# Side-chain changes in a minibinder against a bacterial nuclear transport factor 2 family protein

Target sequence: MVQRTFPLAVLQKRLRSSPQSAQSFSLRRTSMERARSPKEIVLEFYRLALEKFDPKAAFEAYATSDFVEHSADIPKGTRQAAVDFLAGLIQRFPSPKWQVVRSAAEGDLVFLHVHVTPAPGERGVAIVEIFRVENSKIVEHWDVIQPVPEKPVNAPSMF

Starting minibinder sequence: MDDDDDIDFDEFDYGSEEFKKVAREEMKEFRREVKKSGFSEEEKKEKMQAFEFMLFLAFKVFGRNPNVTTEEVRKYLQSEMKSILKNR

A model of the two together, with the target as the first chain:
């Protein structure tokens, strides 16, 4: 039985720092512009896997062969199981949208806050995807999922 | 939708038999509503796929949670069904 991994989205990040303080550090960060940050690697993986619907290519390009999947729904927790799960999901459900609302990184961990909708205008779910990146490759993944309620008691949205 | 295909609960691990029973019941109700609708055949297909995906997501959220009752799952699915049937 194939289990499901949660996926993706794309989206816009607003990366902005103060020109004065960031400018000093930006000049020292020329090497970072040449090397992809953990966050950039995960976002490119996510886009290829679930915006462009090619999880096999995404894992080949961005993940290690001994990648570990911690989602409770992926049998054995292997890279191949994750690839098979996502490929089956995409084949079965080609219309859902996986929108990355925001992302952050701390050390080798990358967090994506994702809104997944089954169709335009639907409430869907919120997912926090957590990846670990080592030597510019994704080595592990975890997730947390929460439904978007019909009648939230708060005034701002969940996103 | 004249197709008689129910969701294949063996294709994905949907957990408990209680959850699967609720999901089957709500899918049958959704199929009836879609069949009675004025949606085009392409729209009906899209609505069916969206609700099937929501069943999968509902399992991820609720299917292994012992503190969620079958009544709560049904209420969630009915709310999602209503939303999907209203949207274009």
């Amino acid at each position: 039985m194939v289990q499901r991994t949660f996926p993706l989205a794309v989206l816009q990040k607003r990366l902005r720092s103060s020109p004065q303080s960031a400018q000093s550090f930006s000049l020292r960060r020329t090497s970072m512009e040449r090397a992809r940050s953990p966050k950039e690697i995960v976002l490119e993986f996510y886009r290829l896997a679930l915006e462009k619907f090619d999880p096999k290519a995404a894992f080949e390009a961005y993940a290690t062969s001994d990648f570990v999947e911690h989602s409770a729904d992926i049998p054995k927790g292997t890279r191949q199981a994750a690839v098979d799960f996502l490929a089956g999901l995409i084949q079965r459900f080609p219309s859902p949208k996986w929108q990355v609302v925001r992302s952050a990184a701390e050390g080798d961990l990358v967090f994506l806050h994702v809104h997944v909708t089954p169709a335009p205008g639907e409430r869907g779910v919120a997912i926090v995807e957590i990846f670990r990146v080592e030597n510019s490759k994704i080595v592990e993944h975890w997730d947390v999922i929460q439904p978007v309620p019909e009648k939230p008691v708060n005034a701002p949205s969940m996103f | 939708m004249d197709d008689d295909d129910d969701i294949d609960f063996d294709e994905f691990d949907y957990g408990s038999e209680e959850f699967k029973k609720v999901a089957r019941e709500e899918m049958k109700e959704f199929r009836r509503e879609v069949k009675k609708s004025g949606f085009s055949e392409e729209e009906k297909k899209e609505k069916m796929q969206a609700f099937e995906f929501m069943l999968f997501l509902a399992f991820k959220v609720f299917g292994r949670n012992p503190n969620v009752t079958t009544e709560e799952v049904r209420k969630y699915l009915q709310s999602e069904m209503k939303s999907i049937l209203k949207n274009r």

The site on the target, a nuclear transport factor 2 family protein, combined a hydrophobic surface with several charged residues. Target F85 and L89 lay in a helix, F93, P96 and P118 in loops, and W98, V116, V125, I145 and P147 in strands. Helix 2 of the 88-residue binder covered this surface, helix 3 met target E122, R123 and E150, and salt bridges reached target D73 and R92.

All structures and effects described here came from a prediction model, not from measurement, and real binding may differ. Each variant was made from the best design so far and compared with it.

1. Y14F removed the hydroxyl from a binder loop residue that had no consistent contact with the target. The change was predicted to weaken binding and was dropped. F14 only grazed target F85, and the salt bridge from binder E11 to target R92 disappeared, possibly because the loop shifted.

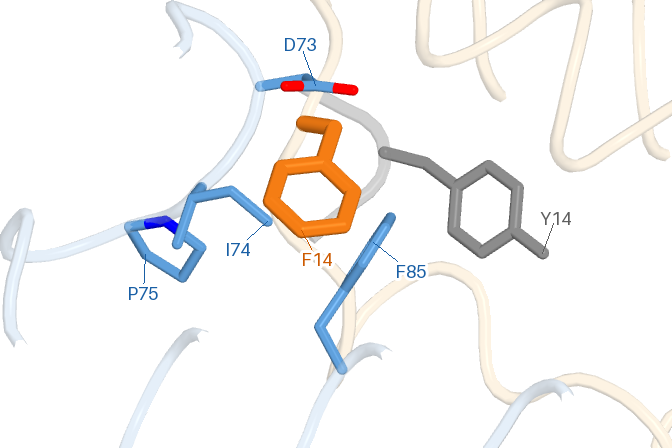
Y14F near target D73, I74, P75 and F85, with the old binder laid onto the new pose, the old side chain gray, the new one orange and target residues blue. In every panel, a dashed line is a polar contact in that particular model; a bond that most other predictions lack is treated as absent in the text.

2. I7E and M54H replaced a loop residue that brushed target R92 and a helix 2 residue that brushed target P118. The calculation strongly disfavored the pair, and it was discarded. The binder could no longer be placed reliably. Both changes made a hydrophobic side chain polar, which may have disturbed packing at the interface edge or within the binder.

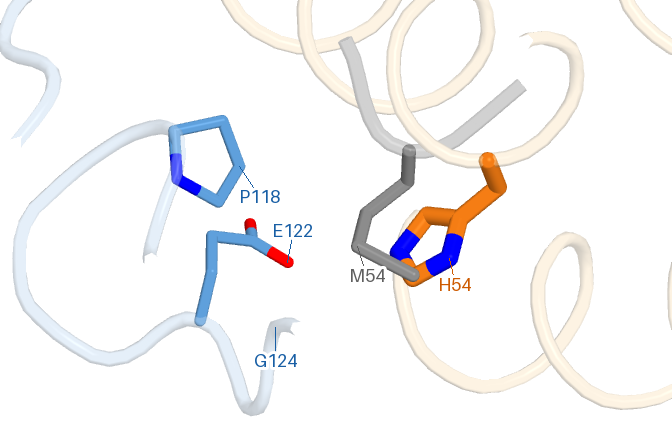
M54H with target P118, E122 and G124.

3. D10S and F12P altered the binder's N-terminal loop, where D10 had no stable target contact and F12 lay lightly against target F85, R92 and F93. Predicted binding weakened greatly, so neither was kept. No dependable complex emerged. Proline removes the aromatic ring and restricts the backbone, a plausible cause, although D10S could also have contributed.

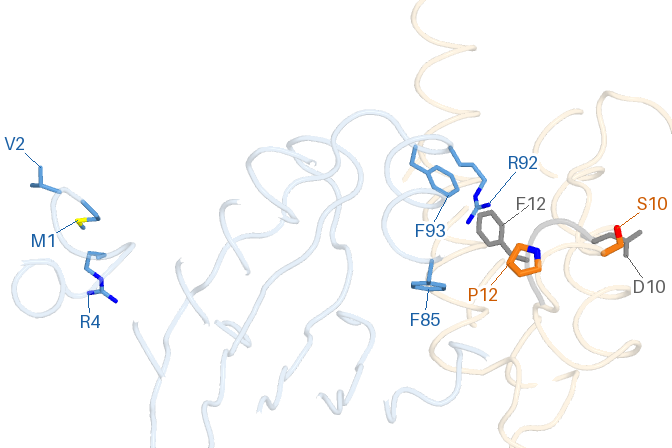
F12P and D10S with target residues including F85, R92 and F93.

4. E11K, E80V and N87H were made together. Binder loop residues E11 and N87 had formed a salt bridge with target R92 and a hydrogen bond with target E122, respectively, while E80 in helix 3 paired with target R123 close to the like charge of E122. The variant was strongly disfavored by the calculation and set aside. Its position on the target was uncertain. Repulsion between K11 and target R92, or the loss of polar contacts around helix 3, might have been responsible.

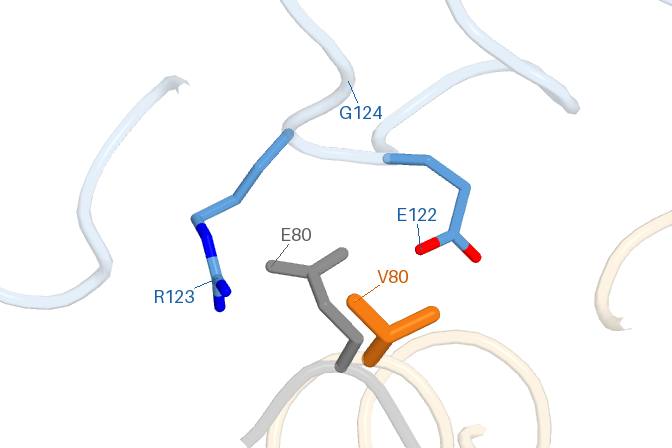
E80V with target E122, R123 and G124.

5. E80Y and N87E again changed the binder's partners of target R123 and E122. They were predicted to weaken binding sharply and were not retained. The model found no reliable bound arrangement. Tyrosine cannot form the salt bridge to R123, and E87 might repel E122, but these possibilities were not separated.

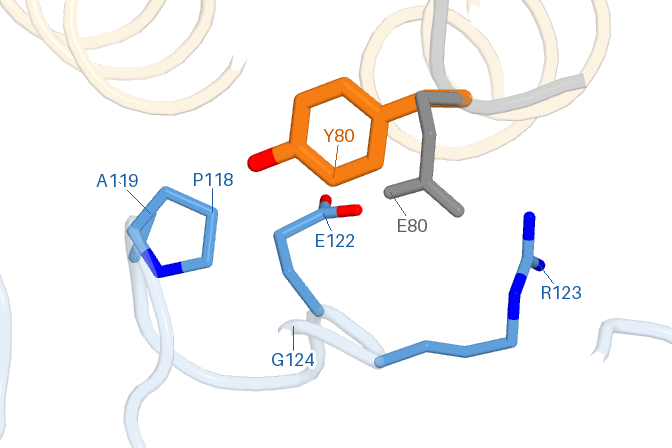
E80Y near target P118, E122 and R123, with the variant laid onto the earlier design's pose.

6. Y14F was combined with E26Q in helix 1 and E52Q in helix 2. Of the old residues, only E52 had steadily engaged the target, through a salt bridge to R92 and packing against F93. The calculation favored this variant, which became the best design so far. Q52 hydrogen-bonded to R92 and stayed against F93, while F14 and Q26 made no lasting target contact. Binder E11 lost its salt bridge, but D5 gained a backbone hydrogen bond to target R92 and I7 settled on target F93. The N-terminal loop may therefore have fitted better, though no single change could be credited from this variant.

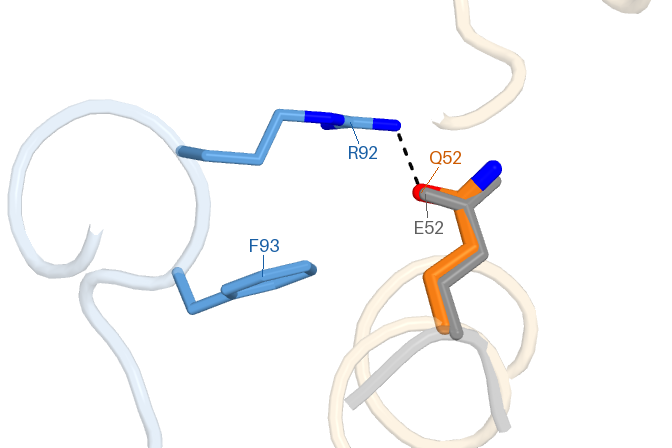
E52Q with target R92 and F93.

7. K60R and V61I changed neighbors in helix 2. K60 had formed salt bridges with target D73 and D143 and rested on I145, and V61 had contacted target I145 and P147. Together they were predicted to strengthen binding, and both were carried forward. The new residues preserved these contacts, and R60 also packed against D73. Slightly larger side chains of the same character probably filled this region more closely.

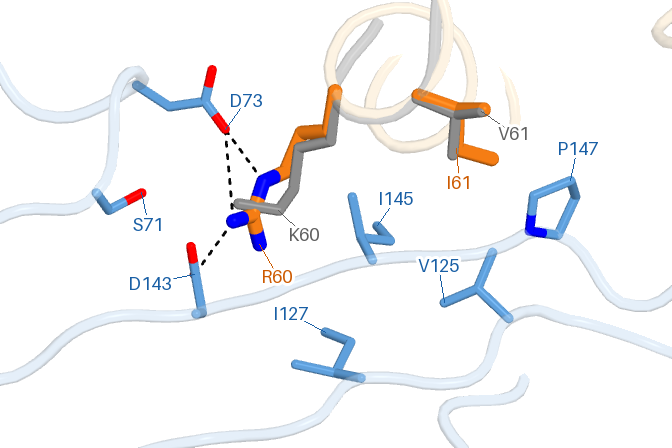
K60R and V61I with target residues including D73, D143, I145 and P147.

8. K82R changed a helix 3 residue with no persistent target contact. Predicted binding was essentially unchanged, and K82 stayed. R82 did form a salt bridge with target E150, but such a pair may gain little where water competes for both charges.

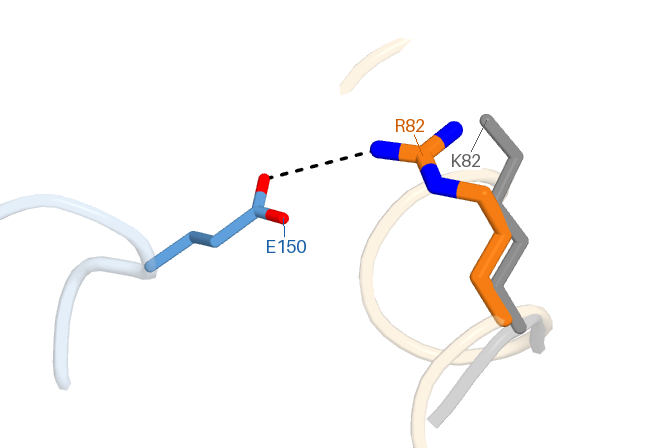
K82R with target E150.

9. Q52E restored the original glutamate in helix 2, where Q52 by then only packed against target F93. The reversion was disfavored by the calculation, so glutamine remained. E52 kept the F93 contact and regained the salt bridge to target R92. Binder D6 also gained a backbone hydrogen bond to R92, and binder Q49 met target P94. These added contacts did not explain the result, but the isolated change supported a contribution from E52Q in variant 6.

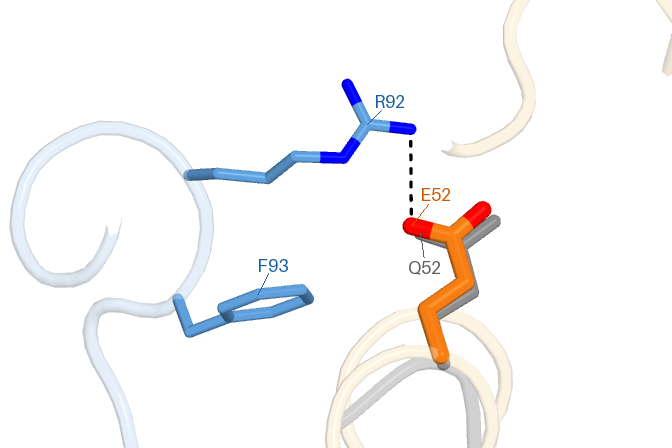
Q52E with target R92 and F93.

10. L57W and R64H replaced a helix 2 leucine lying on target V125 and a loop arginine paired with target D73. The calculation showed no clear preference, and neither was adopted. W57 spread across target W98, V125, I127 and I145, whereas H64 scarcely reached target A72 and D73. Binder Q49, M54 and R60 gained contacts with the target's R92 backbone, G124 and S71, respectively. Broader packing may have offset the lost salt bridge, or both changes may have mattered little.

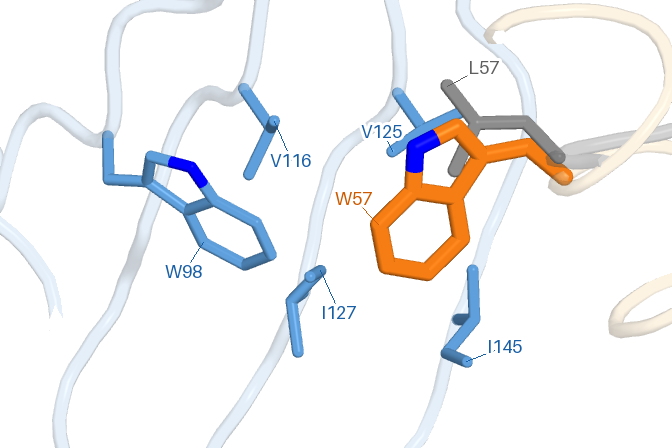
L57W with target W98, V116, V125, I127 and I145.

11. I7V in the loop accompanied F56I and R60S in helix 2. I7 had rested on target F93, F56 on target F85 and L89, and R60 had engaged target D73, D143 and I145. A large loss of binding was predicted, and the variant was discarded. It could not be positioned with confidence. Every side chain became smaller and serine carries no charge, so lost packing and salt bridges were likely causes.

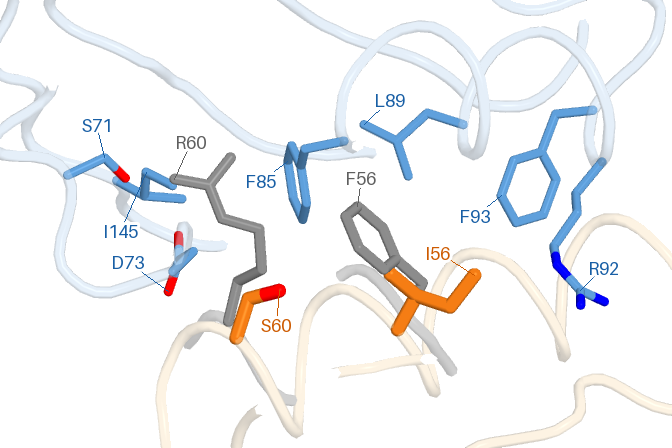
R60S and F56I with target residues including D73, F85, L89 and I145.

12. F53M replaced the helix 2 ring that sat among target L89, F93, P96, W98, V116 and P118. This change alone was strongly disfavored by the calculation, and F53 was kept. M53 still touched F93, P96, W98 and P118, but not L89 or V116. A flexible chain apparently filled this aromatic and proline-lined pocket less well than a flat ring, and a new hydrogen bond from binder R60 to target S71 did not compensate.

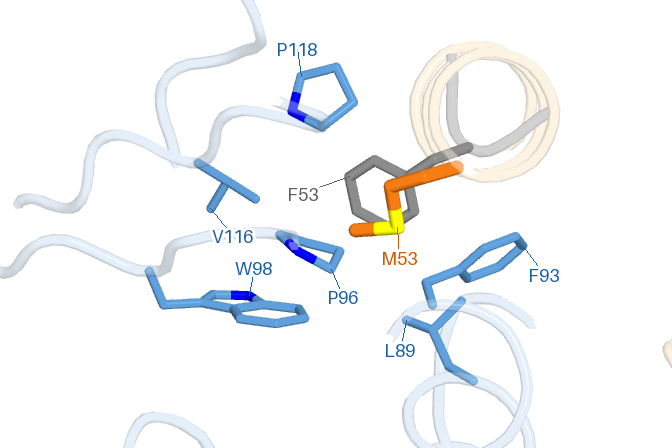
F53M with target L89, F93, P96, W98, V116 and P118.

13. I7V and R64V changed the loop residues that packed against target F93 and formed a salt bridge with target D73, respectively. They were predicted to weaken binding greatly and were dropped. V7 still met F93, while V64 lay against D73 without a charge to pair with it. A nonpolar group beside that carboxylate may have been costly, although the shorter side chain at position 7 could not be excluded as a cause.

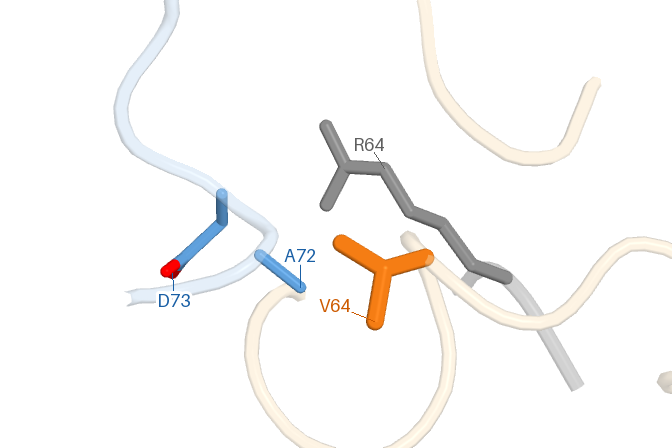
R64V with target A72 and D73.

14. F53W and F56M altered two helix 2 rings, the first in the pocket around target W98 and the second on target F85 and L89. The calculation strongly disfavored the combination, leaving both phenylalanines in place. No trustworthy binding geometry was obtained. Tryptophan may have been too bulky for the pocket, or methionine a poor match for the target helix.

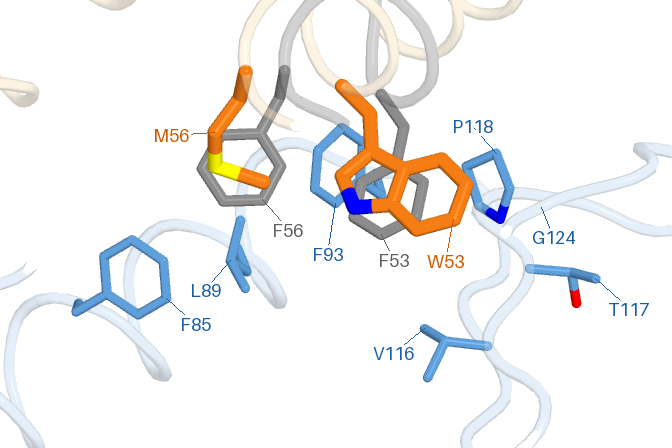
F53W and F56M with target residues including F85, L89, F93, V116 and P118.

15. L57M changed the helix 2 residue that contacted target V125. It was predicted to strengthen binding and entered the best design so far. M57 reached target I145 as well as V125. Binder M54, F56 and R60 gained packing against target G124, F93 and F85, respectively, while F53 lost touch with target L89. The longer, unbranched side chain may have let the helix seat more closely.

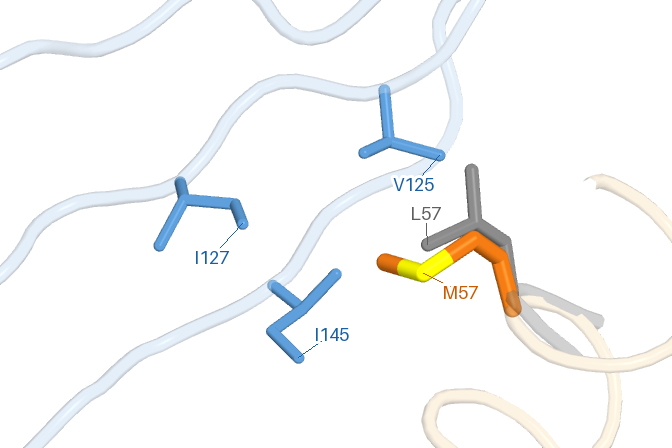
L57M with target V125, I127 and I145.

16. F53T replaced the ring then surrounded by target F93, P96, W98, V116 and P118. Predicted binding was far weaker, and the change was rejected. The model could not settle on a complex. As with methionine, the likely reason was an underfilled hydrophobic pocket, threonine being both small and polar.

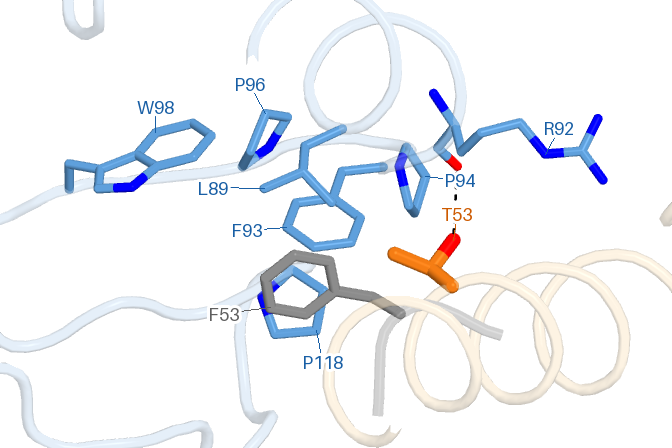
F53T with target residues including F93, P96, W98 and P118.

17. G15A and R64H in the loops were combined with E80V in helix 3. G15 had no regular target contact, while R64 and E80 formed salt bridges with target D73 and R123. The calculation rated the variant about equal, and it was not carried forward. A15 gained no steady contact, and H64 packed against target A72 and hydrogen-bonded to D73. V80 only skimmed R123, to which binder S79 lost a backbone hydrogen bond. Histidine may have preserved enough polar contact at D73, and removing E80 may have relieved repulsion from target E122. E80V alone thus seemed unlikely to explain variant 4.

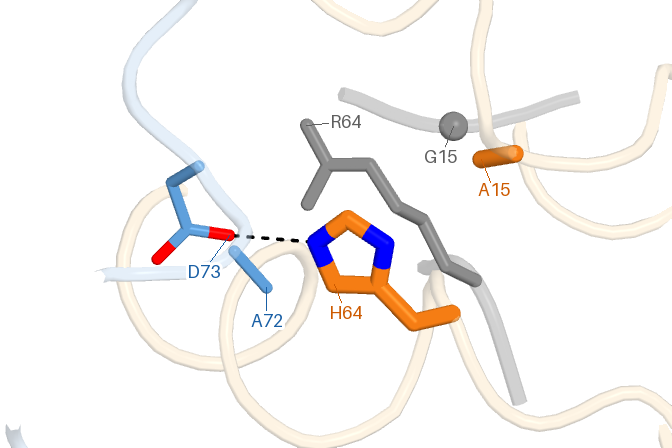
R64H and G15A with target A72 and D73.

18. D6G and S83D changed a loop residue with a backbone hydrogen bond to target R92 and a helix 3 residue hydrogen-bonded to target E122. The pair was predicted to weaken binding and was not kept. G6 hardly touched R92, although binder E11 and F12 gained contacts with it. D83 formed a salt bridge with target R123 but lay near the negative charge of target E150. That repulsion, the lost hydrogen bonds or a looser loop could have outweighed the gains.

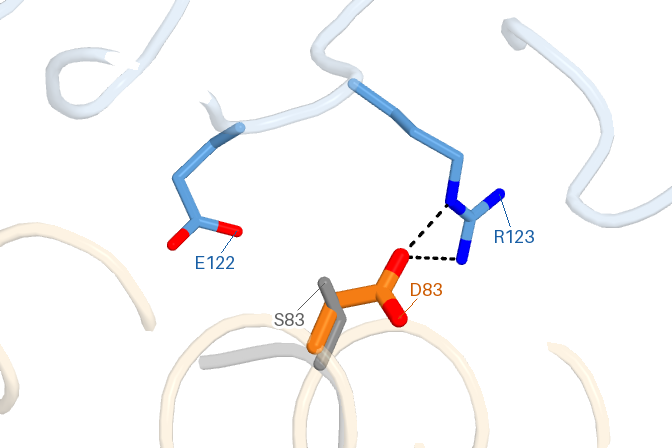
S83D with target E122 and R123.

The best design overall was variant 15, which carried Y14F, E26Q, E52Q, L57M, K60R and V61I. The calculation strongly favored it over the starting design, and its interface was predicted with confidence.

Final sequence: MDDDDDIDFDEFDFGSEEFKKVAREQMKEFRREVKKSGFSEEEKKEKMQAFQFMLFMAFRIFGRNPNVTTEEVRKYLQSEMKSILKNR

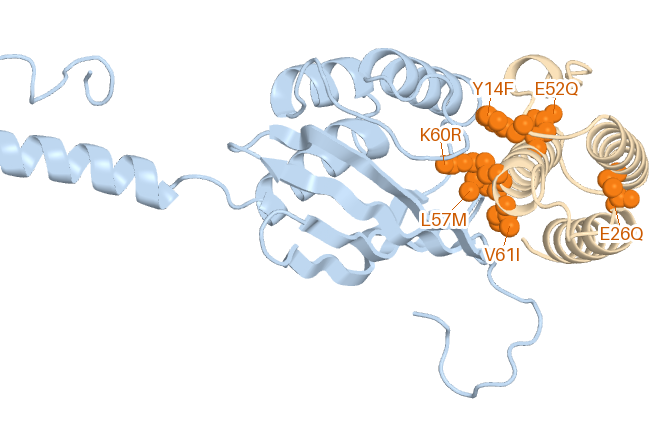
The whole final complex, with the target pale blue, the binder pale orange and side chains that differ from the start as orange spheres.

Overall, the predictions favored a binder whose helix 2 closely fitted the target's hydrophobic surface. The clearest preference was for phenylalanine at binder position 53, against target F93, P96, W98, V116 and P118. Single changes also favored methionine over leucine at 57, against target V125 and I145, and glutamine over glutamate at 52, beside target F93. Combined changes supported, less directly, phenylalanine at 56, arginine at 60 facing target D73 and D143, and isoleucine at 61.

Around that core, the favored design kept hydrophobic I7, F12 and M54, along with neutral hydrogen-bonding residues at 83 and 87 for target E122. Binder position 64 appeared to accept arginine or histidine as a polar partner for target D73. The predictions argued against replacing F53 and, more tentatively, against proline at 12, valine at 64 or added negative charge near target E122 and E150. An extra salt bridge was not in itself enough to strengthen predicted binding.